Biochemist: Which surface does this 88-residue minibinder cover on its target, a lipocalin-like protein from the Bacteroidota/Chlorobiota group?

The target is: MKKKLLILALIFQAGILNAQKTQSELIIGTWRFEKNCDLRTRQEKVKYSDIPYCPRETDTNSGNTDRVFKSNNQFEFYETQFGIYKIKNNVLIIEHRILQEHANLNPDAIKRYLKRKLIEKKDDGFYYYKPQMLSIKSISDDQIEFGSDKQYTIWKRID

The starting binder is: MAKEAGKRLIEFIRKNKKSLTKEDIAYLYSEILLLADGAAEKKDPEKADNFEEIVQEAKESLDFEPDHEKIDEILEEFEKLLDEMDEE

Structural biologist: It spans several strands, their neighboring loops and a helical patch. All the structures and outcomes here are model predictions, and none comes from an experiment. Swaps are always in the binder, and the residues they touch are the target's.

Biochemist: The first variant has L34V and F64Q. In helix 2, L34 rests against the target's I98, H102, I110 and Y113, while loop residue F64 covers N36 and Q151 to T153. What happens?

Structural biologist: Predicted binding is about the same, so the start remains the running best. Valine keeps most of leucine's partners, probably enough nonpolar contact, while glutamine only grazes its patch.

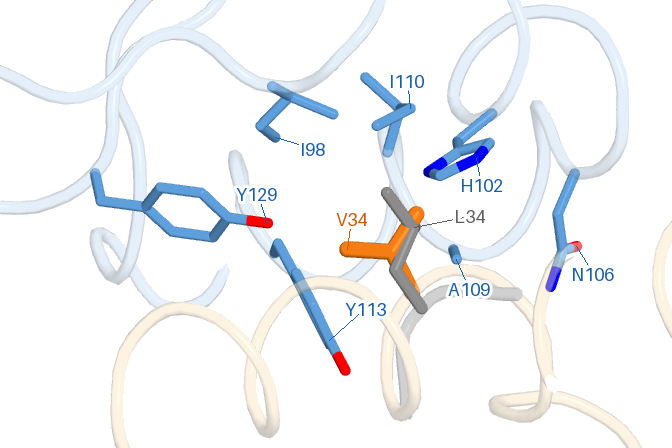
L34V near target I98, H102 and Y113, with the old side chain gray, the new one orange and target residues blue. Each close-up shows one of several predicted models, with close polar atoms joined by dashes; the discussion ignores those that don't recur across predictions.

Biochemist: What about L34H with Y27L? Also in helix 2, Y27 lies against H96 and Y129.

Structural biologist: That is a far poorer predicted binder, with no reliable placement on the target. Polar histidine may suit the greasy patch around I98 badly, though Y27L could contribute.

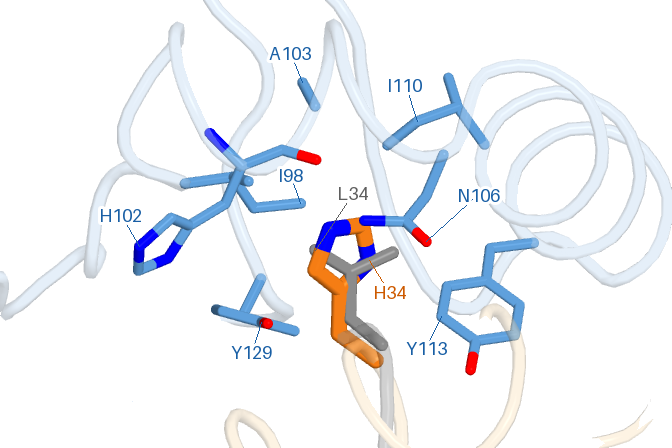
L34H near target I98 and Y113, with the variant overlaid on the earlier pose.

Biochemist: And Y27M with A5G, where the helix 1 alanine just brushes H102?

Structural biologist: The variant is a poorer predicted binder. Methionine keeps H96 but loses Y129, and glycine has no stable partner. Glycine's flexibility might also loosen the helix.

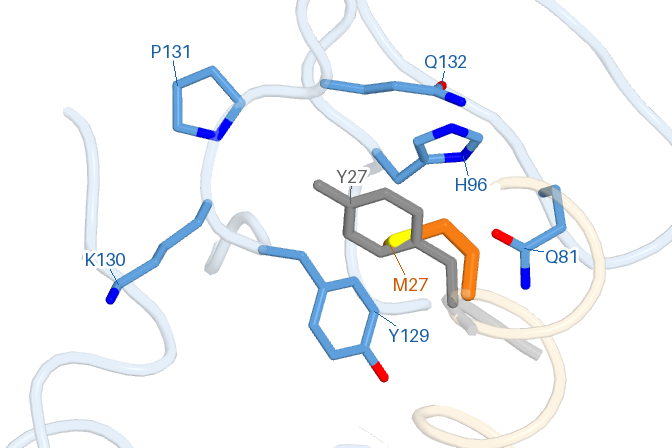
Y27M beside target H96 and Y129.

Biochemist: Next come S19N and G38I. Loop residue S19 touches T65, and G38 in helix 2 hydrogen-bonds to N106 through its backbone.

Structural biologist: This is a better predicted binder and becomes the running best. Asparagine reaches N61 and makes a backbone bond to T65. Isoleucine keeps the N106 bond and leans on H102, plausibly filling space that glycine left empty. Either swap could be responsible.

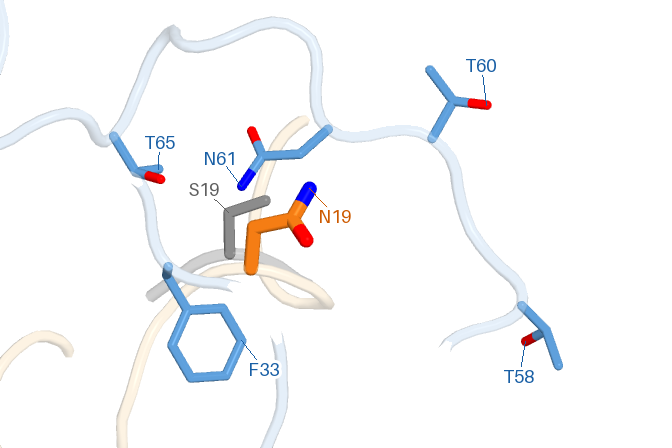
S19N beside target N61 and T65.

Biochemist: On that background, how do M1Y and Y27Q fare? M1 skims L105, and Y27 still meets H96 and Y129.

Structural biologist: Predicted binding holds level. The new tyrosine settles against L105 and glutamine keeps both partners, suggesting that position 27 can do without a ring.

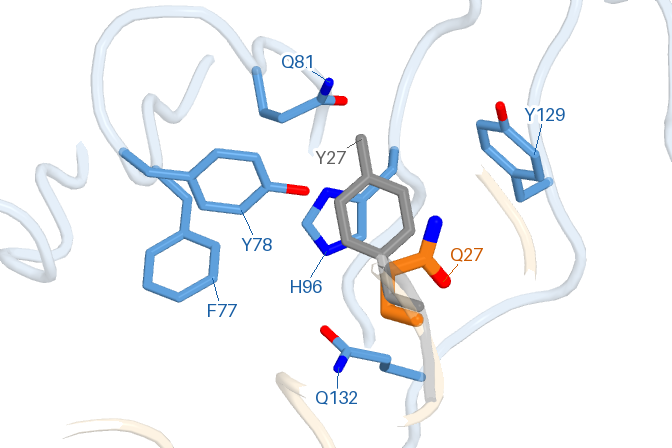
Y27Q beside target H96 and Y129.

Biochemist: Suppose Y27V instead, with L9V in helix 1, where leucine contacts Y78?

Structural biologist: The variant is a comparable predicted binder. V9 hardly reaches Y78, and V27 trades Y129 for Q132 while keeping H96. Both positions seem to tolerate trimming.

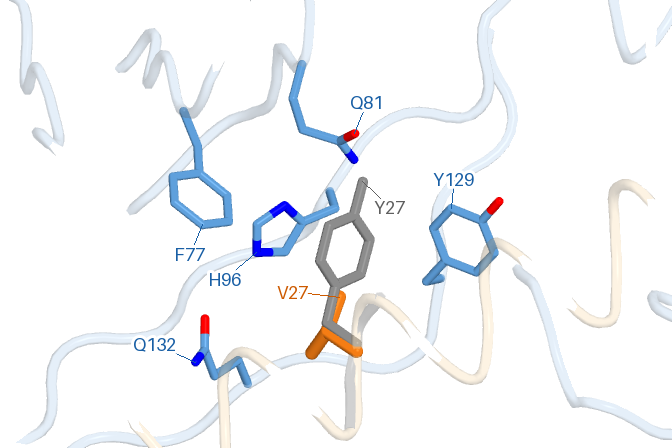
Y27V near target H96 and Q132.

Biochemist: What of E52M and E65K? In helix 3, E52 forms a salt bridge with R116, while loop residue E65 grazes N36.

Structural biologist: There is no real change in predicted binding, although the pose shifts. Methionine finds no lasting partner and lysine pairs with E57, so one salt bridge may offset the other.

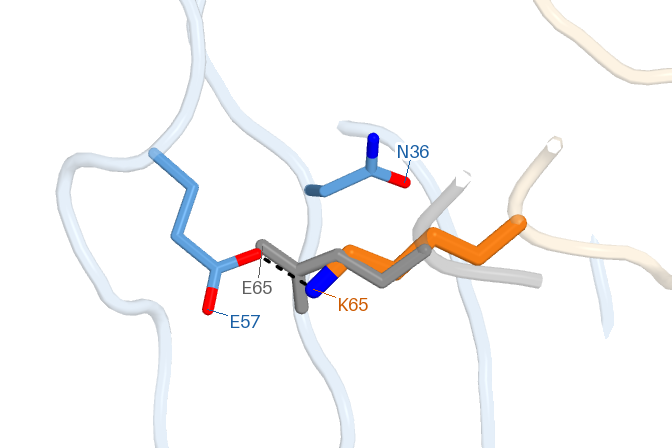
E65K with target N36 and E57.

Biochemist: Then L9E, at the Y78 contact, with E23M? In helix 2, E23 touches L134 and has a backbone bond to Q132.

Structural biologist: Together they make a poorer predicted binder. E9 bonds to T80 instead of covering Y78, while methionine lies against Q132 and L134 without the bond. Since V9 is tolerated, the added charge or the change at 23 seems likelier to matter than the lost Y78 contact.

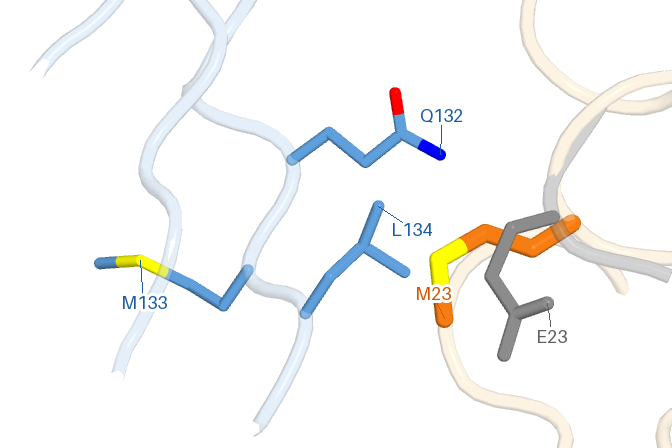
E23M beside target Q132 and L134.

Biochemist: How about I38V and F64M? I38 contacts H102 and N106, and F64 spans N36 to D38 and Q151 to T153.

Structural biologist: A poorer predicted binder results. Valine touches L105 and N106 but loses H102 and the backbone bond, while methionine gives up C37 and D38. Glutamine is tolerated at 64, so I lean toward the shorter side chain at 38 as the cause.

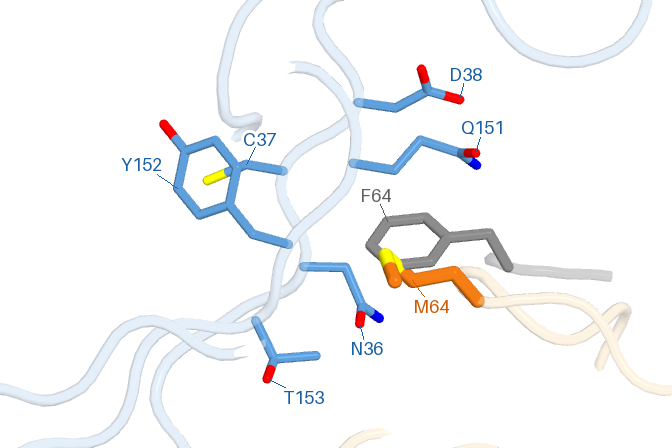
F64M near target N36 and Q151 to T153.

Biochemist: Now E31R and L34F. In helix 2, E31 bonds to Q81 and touches Y129, while L34 meets I98, Y113 and Y129.

Structural biologist: As a predicted binder, it is roughly equal to the running best. Arginine bonds to Q81 and Y129, so hydrogen bonding may matter more than charge there. Phenylalanine keeps the nonpolar contacts and adds I110.

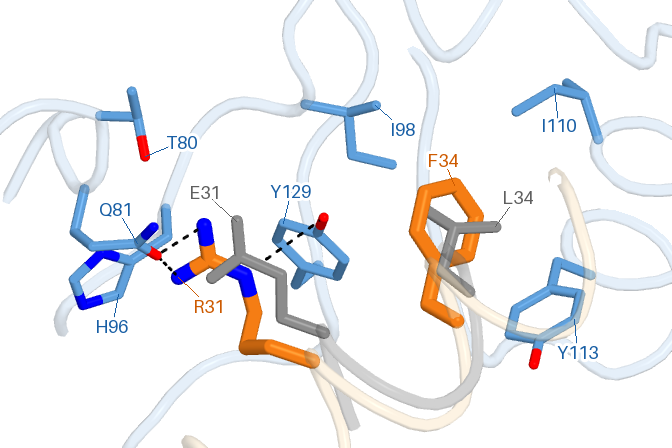
L34F and E31R among target Q81, I98, Y113 and Y129.

Biochemist: And E31N with K18I, when loop residue K18 forms a salt bridge with D59?

Structural biologist: Predicted binding is essentially unchanged. Asparagine also bonds to Q81 and Y129. Isoleucine only skims F33 and T60, so that salt bridge looks dispensable.

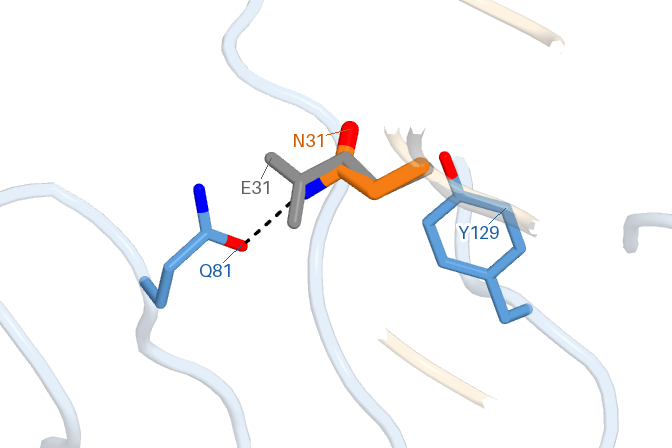
E31N beside target Q81 and Y129.

Biochemist: What do L35T and I38Y do? Both old residues rest on H102 from helix 2.

Structural biologist: They give a poorer predicted binder with a shifted pose. Threonine still touches H102, but tyrosine holds no stable contact, perhaps because its ring is too bulky.

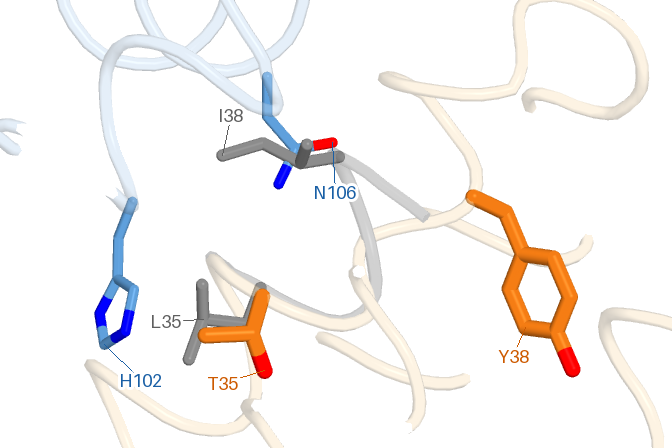
I38Y and L35T with target H102 and N106, the old binder overlaid on the new pose.

Biochemist: Take N19T and L34K, changing the residue beside N61 and T65 and the one against I98, Y113 and Y129.

Structural biologist: That variant is a much poorer predicted binder, and its position on the target is uncertain. Burying lysine's charge in a nonpolar patch is a likely cost, though N19T is not cleared.

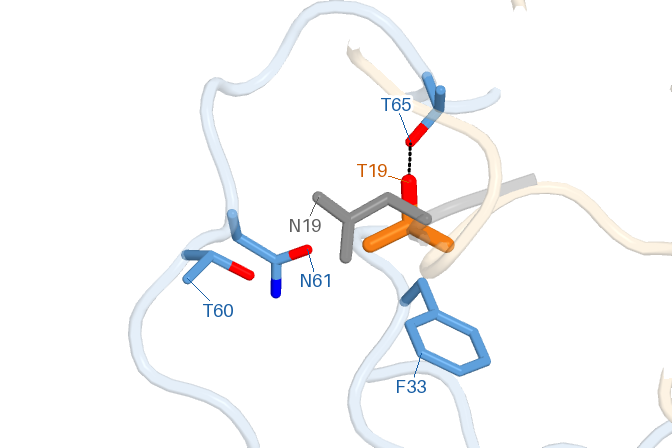
N19T near target N61 and T65.

Biochemist: What if L34Y goes with E31W, replacing the glutamate that bonds to Q81?

Structural biologist: It is a far poorer predicted binder, with no trustworthy pose. Phenylalanine fits at 34, so tyrosine's hydroxyl, tryptophan's bulk or the two large rings together may be at fault.

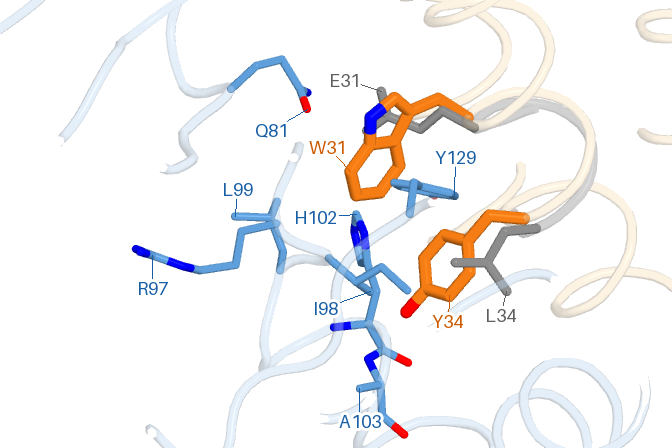
L34Y and E31W near target Q81, I98 and Y129, with the variant overlaid on the earlier pose.

Biochemist: And E31W with F64H, at the loop contact with N36 and Y152?

Structural biologist: This too is a much poorer predicted binder. Tryptophan bonds to Q81 and touches I98 and Y129, while histidine loses hold of the target. Those contacts don't fully explain the drop, since Q64 also touches little. Tryptophan, shared with the previous variant, stays under suspicion.

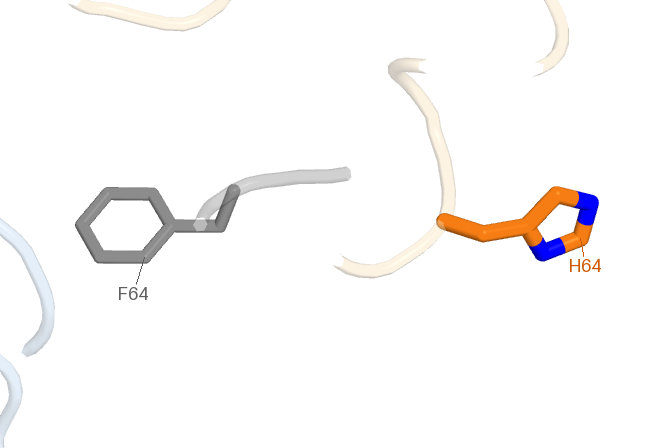
F64H, with the old binder overlaid on the new pose and no target residue close enough to draw.

Biochemist: How do A5E and K42H compare? A5 brushes H102, and loop residue K42 brushes D108.

Structural biologist: The pair yields a better predicted binder, which becomes the running best. Glutamate hydrogen-bonds to H102, and histidine both bonds to and rests on D108. Turning glancing contacts into hydrogen bonds probably helps, though I can't divide the credit.

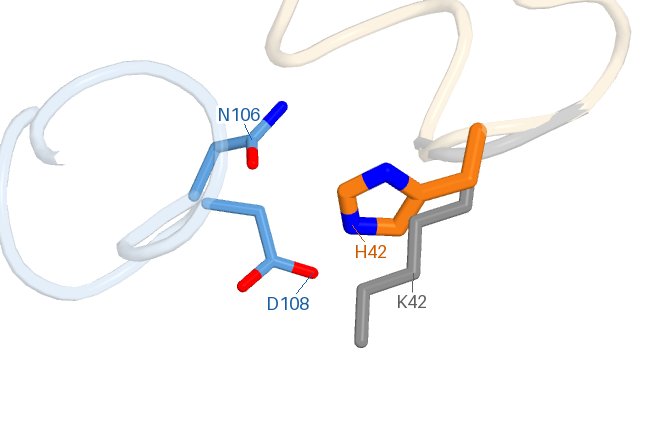
K42H near target N106 and D108.

Biochemist: From there, what about D24E and S30L in helix 2? D24 pairs with R67 and touches F77, and S30 sits against Y129.

Structural biologist: The result is a far poorer predicted binder. Glutamate keeps both partners and leucine adds Y113, so local contacts don't explain it. The larger side chains may nudge the binder, since its N19 loses N61 and T65.

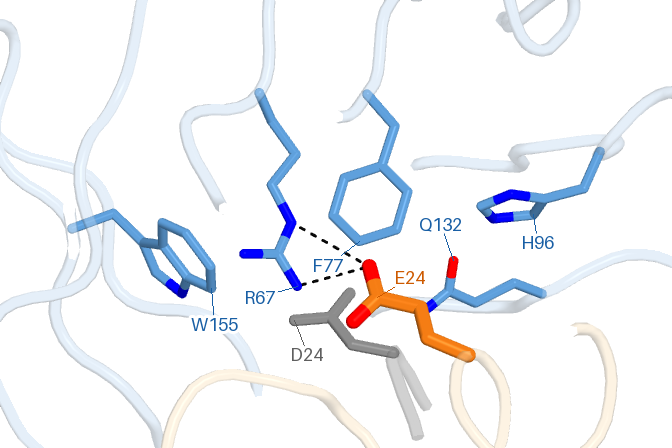
D24E beside target R67 and F77.

Biochemist: And N19S with I38G? N19 meets N61 and T65, and I38 now lies against H102 and L105.

Structural biologist: Restoring those starting residues makes a much poorer predicted binder. Serine holds T65 but misses N61, and glycine offers only a backbone bond to N106. That supports the pair's value without separating the two.

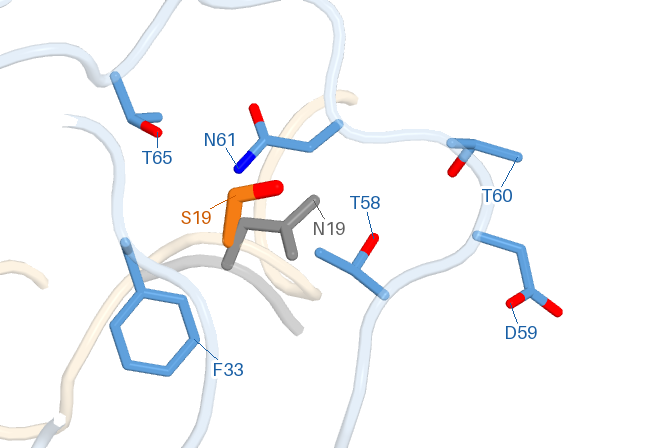
N19S near target N61 and T65.

Biochemist: Which design is best overall?

Structural biologist: The one carrying A5E, S19N, G38I and K42H. It is a far better predicted binder than the start, with a confidently modelled interface.

Its sequence is: MAKEEGKRLIEFIRKNKKNLTKEDIAYLYSEILLLADIAAEHKDPEKADNFEEIVQEAKESLDFEPDHEKIDEILEEFEKLLDEMDEE

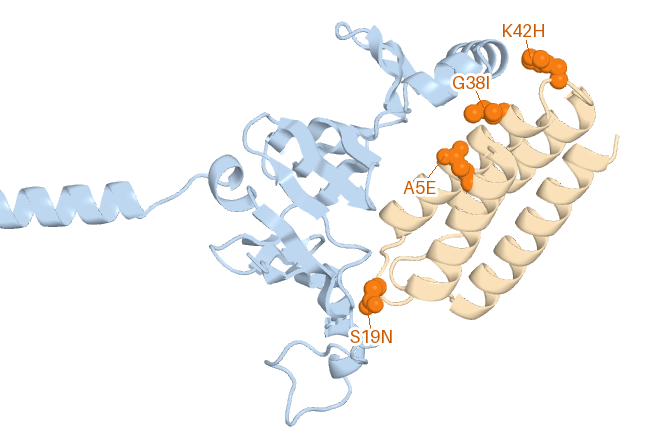
The final complex, with the target pale blue, the binder pale orange and side chains that differ from the start as orange spheres.

Biochemist: So what does this target want from a binder?

Structural biologist: The predictions favor an interface built on helix 2, though every swap comes paired, so single positions are inferences. Binder position 34 suits a nonpolar side chain, whether leucine, valine or phenylalanine, against the target's I98 and Y113. Position 38 does best with isoleucine against H102 and L105. Around that core, they favor hydrogen bonds from the binder's E5 to H102, H42 to D108 and N19 to T65. Binder D24 and D37 keep salt bridges to the target's R67 and R112.

Position 31 accepts glutamate, arginine or asparagine, and 27 accepts tyrosine, glutamine or valine. The predictions argue against polar or charged groups at 34, tryptophan at 31, shrinking or enlarging 38, and enlarging 24 and 30 together.